Biochemist: The target is a GGDEF domain-containing protein from Sciscionella sp. SE31, possibly just one domain of it. We start from a 77-residue minibinder.

Target: HRSVLVKELEEKAIRDQKTGLLNATAWNEYANQELARAERHGTSFGLLMVDLDFFKRTNDTYGHLAGDNVLIAVAEVLRNETRRYDSAGRFGGEEFAVLLPESNRNEVALVAERIRLRISQLTVETDSEQGHVRIEDLTASLGVAIYPGQGRTIDTLLQTADAALYSAKRNGRNQVVGVALPAIGEAGQDEDKRAS

Starting binder: MSELEKAKKELRELAKNGEVTEEILKEYSEKLAGLYNKNGDDVEIEDQKKLPGGPWIITFRNKSDNRIFVLVLTASR

Where is the site?

Structural biologist: It spans a helical surface, including target Asn69, Ile72, Ala73, Glu76, Arg79 and Asn80, and a neighboring strand around Thr123 and Glu125. The binder's third strand pairs with it through backbone hydrogen bonds from Ile68, Val70 and Val72. The binder's other strands face the helical surface, while its first helix reaches target Glu125 and His132. All structures here are models, so every effect on binding is a prediction, not a measurement.

Biochemist: What does Arg12→Lys + Lys16→Leu + Tyr36→Phe do to the binder?

Structural biologist: Predicted affinity is lower. Position 12 trades packing against target His132 for a salt bridge to Asp127. Positions 16 and 36 lose their faint contacts with target Asp127 and Glu125, and binder Lys8 stops packing on Glu125. The new bridge apparently cannot cover those losses.

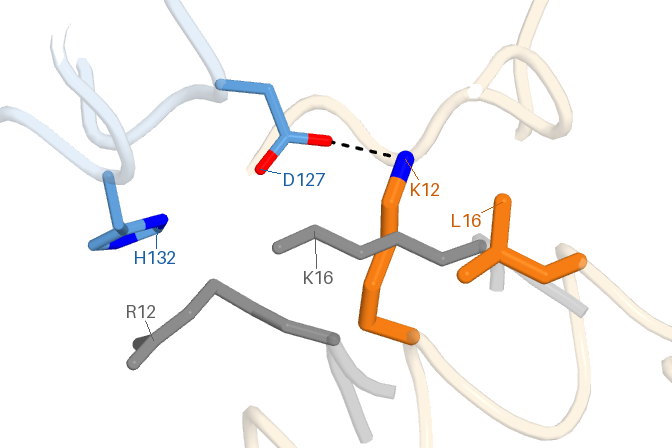
Arg12→Lys and Lys16→Leu near target Asp127 and His132, with old side chains gray, new ones orange and target residues blue. The close-ups each come from a single predicted structure, whose polar contacts are dashed; the discussion ignores those that don't recur across predictions.

Biochemist: And Arg12→Asn + Lys16→Gln + Asn66→Glu?

Structural biologist: The modelled interaction gets weaker. Asn12 and Gln16 both hydrogen-bond to target Asp127, and Glu66 forms a salt bridge with target Arg118. Losing the His132 packing and two positive charges near Asp127 may outweigh these gains, but the effects can't be separated.

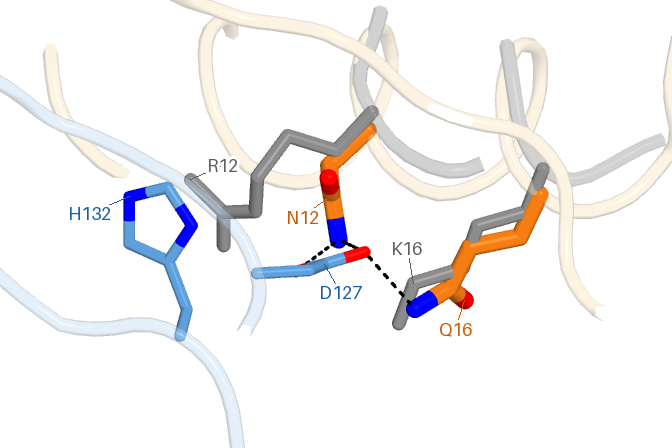
Arg12→Asn and Lys16→Gln beside target Asp127 and His132.

Biochemist: What about Glu46→Asp + Ile57→Glu + Thr74→Asn?

Structural biologist: Predicted affinity is far lower, and the binder can't be placed reliably. In the baseline, our best design so far, Glu46 rests on target Asn80, Thr74 grazes Asn69, and Ile57 lies against Ile72 and Glu76. I suspect Glu57, which would put an acid beside both a hydrophobic side chain and another acid.

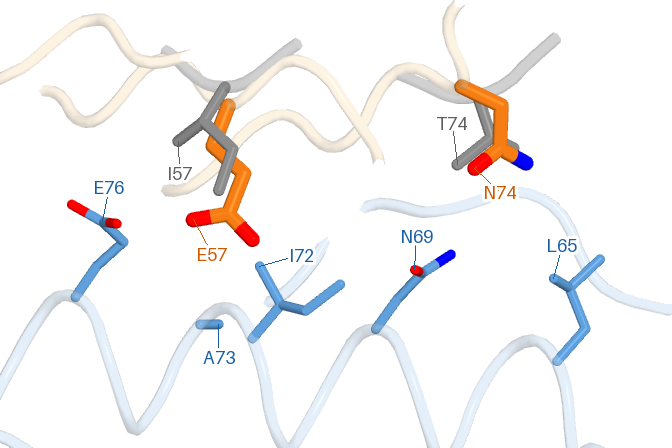
Thr74→Asn and Ile57→Glu overlaid on the baseline pose, near target Asn69, Ile72 and Glu76.

Biochemist: How does Arg12→Leu + Leu51→Glu + Arg67→Ala fare?

Structural biologist: The modelled interaction weakens. Leu12 still packs on target His132, Ala67 stays marginal at Gln121, and binder Val72 gains a backbone hydrogen bond to Thr126. Position 51, however, gives up target Ile72. Its glutamate pairs with target Arg79 but sits near Glu76, plausibly a poor exchange for hydrophobic packing.

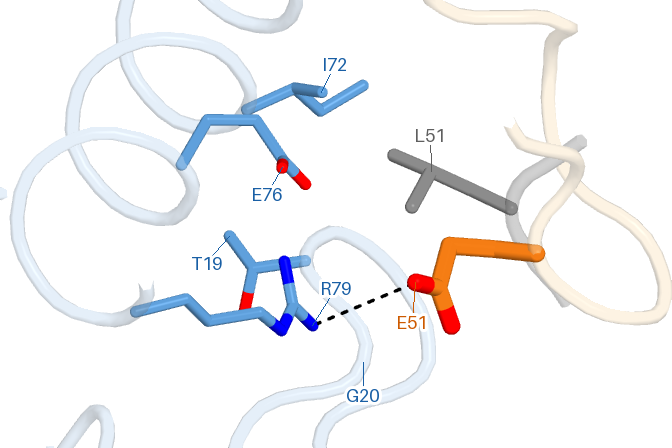
Leu51→Glu among target Thr19, Ile72, Glu76 and Arg79.

Biochemist: Lys8→Arg, on its own?

Structural biologist: That lowers predicted affinity. Arginine keeps the salt bridge to target Glu125 but loses lysine's packing against it, even as binder Arg12 gains a bridge to Asp127. The side chain's fit seems to matter as well as its charge.

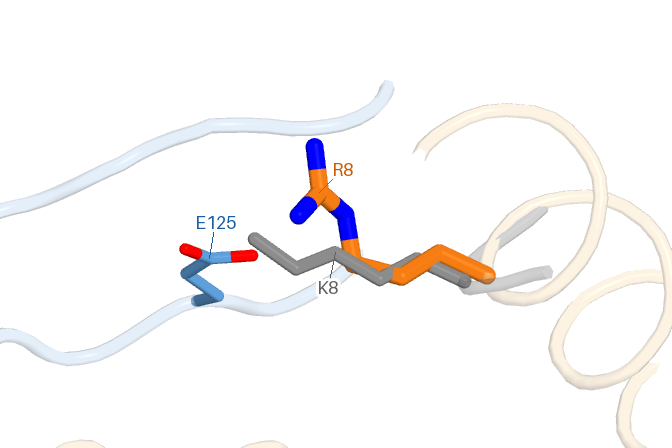
Lys8→Arg beside target Glu125.

Biochemist: What happens with Leu71→Arg?

Structural biologist: The modelled interaction is weaker. Leucine only brushes target Glu125, whereas arginine forms a salt bridge with it. But binder Lys8 loses its packing there, and binder Arg67 ends up near the like-charged target Arg134. The new bridge may disturb more than it adds.

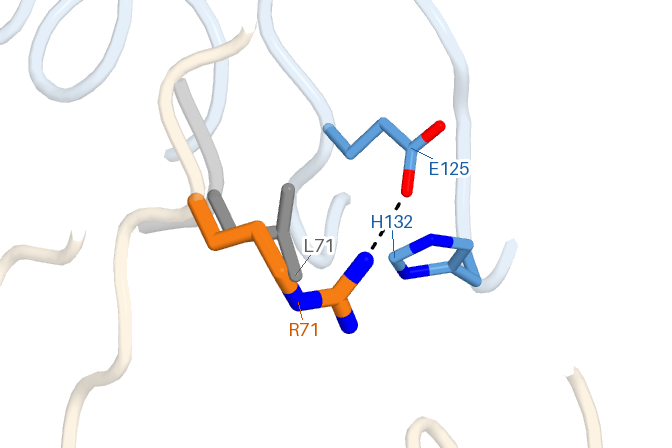
Leu71→Arg near target Glu125 and His132.

Biochemist: And Glu46→Gln?

Structural biologist: Predicted affinity is higher, and this mutant becomes the baseline. Both side chains pack on target Asn80, so the contacts don't explain it. Perhaps a neutral amide of the same length suits a surface that already carries target Glu76.

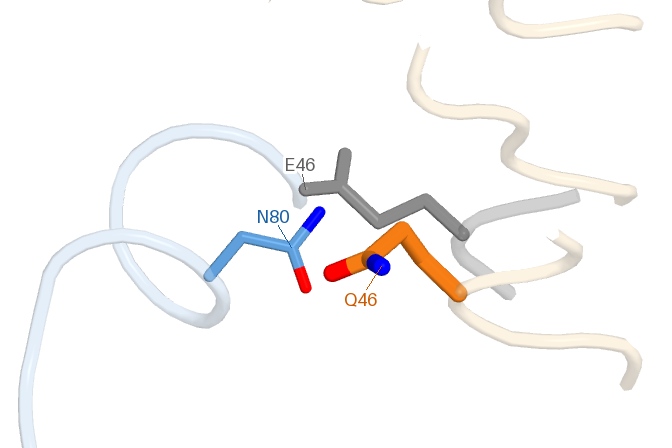
Glu46→Gln beside target Asn80.

Biochemist: What of Arg67→Ser + Val70→Asn?

Structural biologist: The modelled interaction gets much weaker, with no dependable binding arrangement. Arg67 hardly meets target Gln121, but Val70 packs on Ala73 while its backbone bonds to Thr123 and Glu125. Asparagine is polar and less suited to strands, making it the likelier cause.

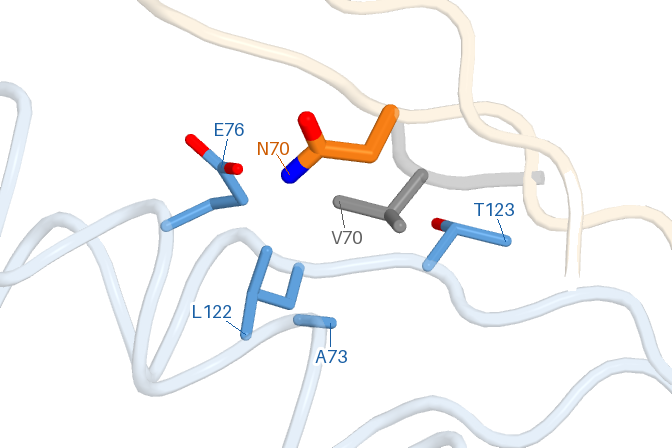
Val70→Asn near target Ala73, Leu122 and Thr123.

Biochemist: Arg12→Ser + Thr59→Arg + Val70→Trp?

Structural biologist: Predicted affinity falls sharply, and the binder's position is again uncertain. Tryptophan may be too large for valine's place against target Ala73. Yet the mutant also puts a long arginine where Thr59 just skims target Glu76 and Asn80, and removes the side chain that rests on His132.

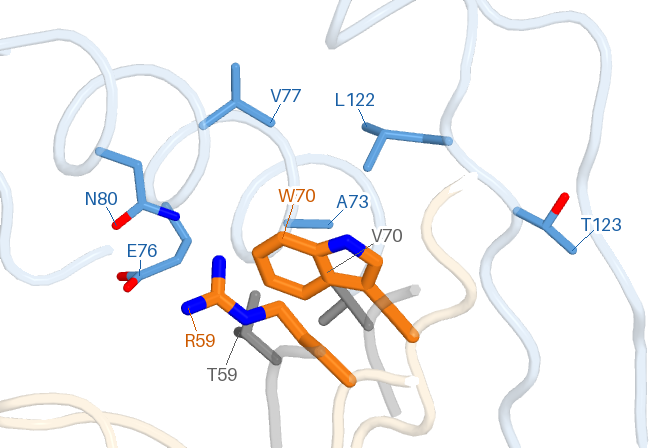
Val70→Trp and Thr59→Arg near target Ala73, Glu76, Asn80 and Leu122.

Biochemist: How about Leu51→Trp + Leu71→Asn?

Structural biologist: Here the modelled interaction weakens. Trp51 packs on target Thr19, Gly20 and Arg79 instead of Ile72, while Asn71, like leucine, scarcely reaches Glu125. Both replacements at 51 abandon target Ile72, suggesting that contact matters, though asparagine could also unsettle the pairing strand.

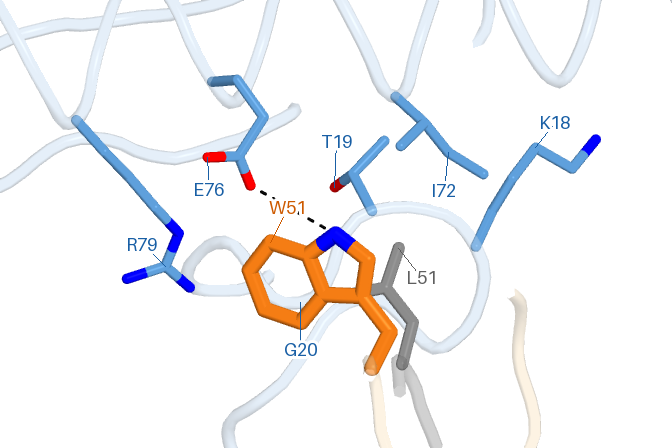
Leu51→Trp among target Thr19, Gly20, Ile72 and Arg79.

Biochemist: What does Val72→Ile do?

Structural biologist: It raises predicted affinity and joins Gln46 in the baseline. The residue keeps its backbone bond to target Glu125 and its packing on Asn69, and now also reaches the target's own Ile72. One extra carbon probably fills spare room while preserving the branched shape that strands favor.

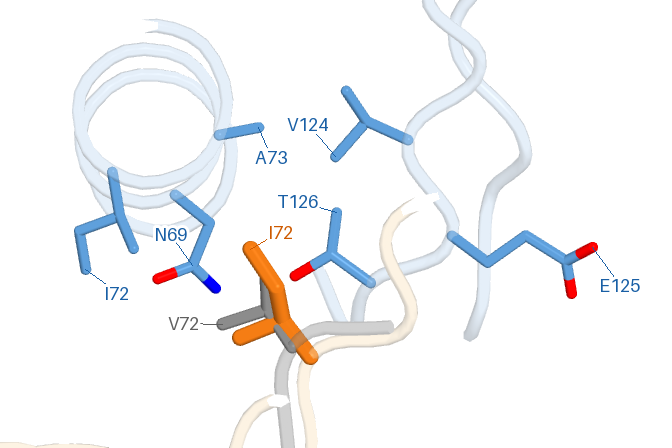
Val72→Ile among target Asn69, Ile72, Glu125 and Thr126.

Biochemist: And Pro52→Met + Val70→Ala?

Structural biologist: Predicted affinity drops. Met52 finds target Gln17, where proline had no lasting contact, and binder Ile68 regains a lapsed backbone bond to Gln121. Ala70 keeps its backbone bonds but no longer packs on target Ala73, and binder Ile57 leaves target Ile72. Alanine is probably too small to fill valine's space.

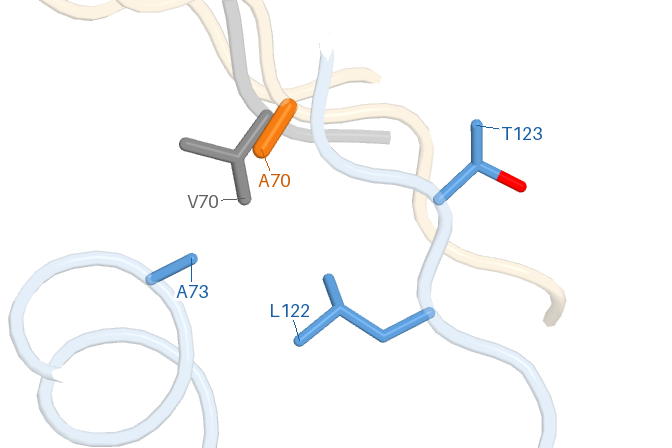
Val70→Ala near target Ala73, Leu122 and Thr123.

Biochemist: What comes of Asn17→Ser + Asp47→Ser + Asn66→Gly?

Structural biologist: The modelled interaction gets stronger, and all three mutations enter the baseline. Ser47 removes a negative charge beside target Glu76. Position 66 stops packing on target Arg118, as does binder Arg67 on Gln121, but Ile68 recovers its backbone bond to Gln121. Position 17 has no stable contact either way. Less repulsion and better strand pairing are both plausible causes.

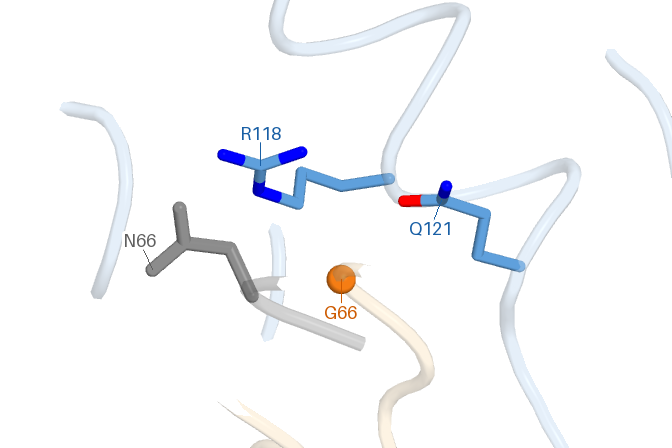
Asn66→Gly near target Arg118 and Gln121.

Biochemist: Arg12→Lys + Lys16→Leu + Arg61→Ala?

Structural biologist: Predicted affinity is lower. Lys12 keeps the packing and hydrogen bond that Arg12 now makes with target His132, and Ala61 removes a like charge near target Arg118. Leu16 loses only a faint contact with target Asp127, so the contacts leave this largely unexplained.

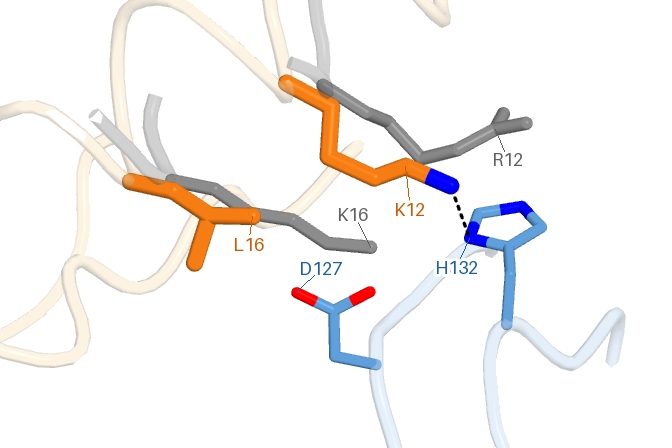
Arg12→Lys and Lys16→Leu beside target Asp127 and His132.

Biochemist: And Lys16→Arg + Lys49→Arg?

Structural biologist: The modelled interaction strengthens, and both are kept. Arg16 turns that faint contact into a salt bridge with target Asp127. Arg49 retains the bridge and packing at target Glu76 and adds packing on Arg79, despite their shared charge. Binder Ile57 also settles against Glu76, and binder Ile72 against Thr126. Arginine's reach and flat tip may help at either position.

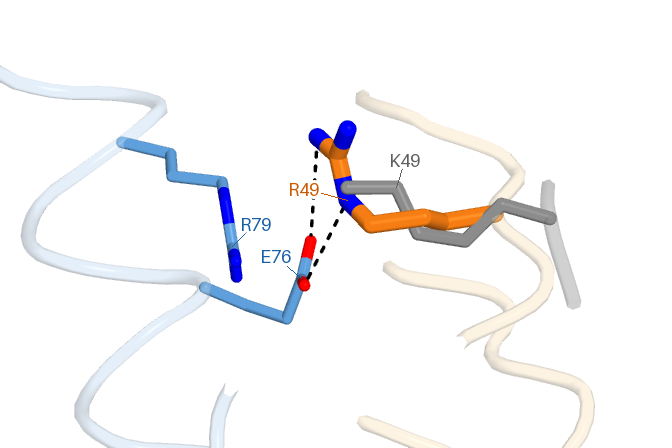
Lys49→Arg beside target Glu76 and Arg79.

Biochemist: Which design is best overall?

Structural biologist: That last mutant, carrying Lys16→Arg + Asn17→Ser + Glu46→Gln + Asp47→Ser + Lys49→Arg + Asn66→Gly + Val72→Ile. Its predicted affinity is far higher than the starting binder's, and its interface is modelled with confidence.

Final binder: MSELEKAKKELRELARSGEVTEEILKEYSEKLAGLYNKNGDDVEIQSQRKLPGGPWIITFRNKSDGRIFVLILTASR

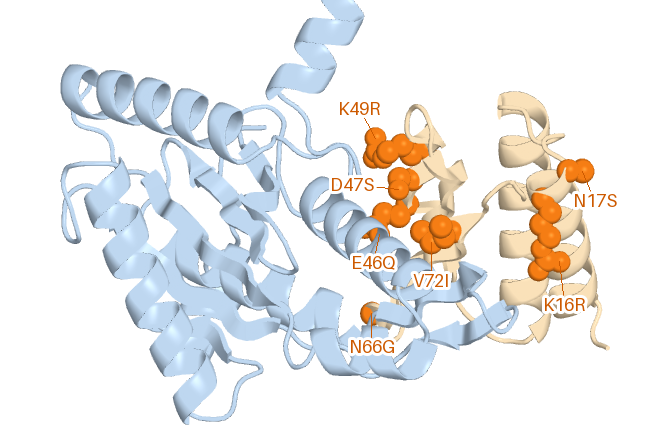
The final complex, with the target pale blue, the binder pale orange and side chains that differ from the start as orange spheres.

Biochemist: So what does this target want from a binder?

Structural biologist: The predictions favor a strand paired with target Gln121, Thr123 and Glu125, carrying branched hydrophobic side chains at binder 68, 70 and 72: isoleucine, valine and isoleucine. Binder Leu51 and Ile57 help cover target Ile72.

Around that core, they favor binder Lys8 at target Glu125, Arg12 at His132, Arg16 at Asp127 and Arg49 at Glu76. Neutral polar residues suit binder 46 and 47, where glutamine and serine hydrogen-bond to target Asn80 and Glu76 in the final model.

They disfavor acids near target Glu76, a smaller, bulkier or polar residue at binder 70, and new salt bridges that cost existing packing. Only the preferences at binder 8, 46, 71 and 72 rest on single mutations, so the others are less certain.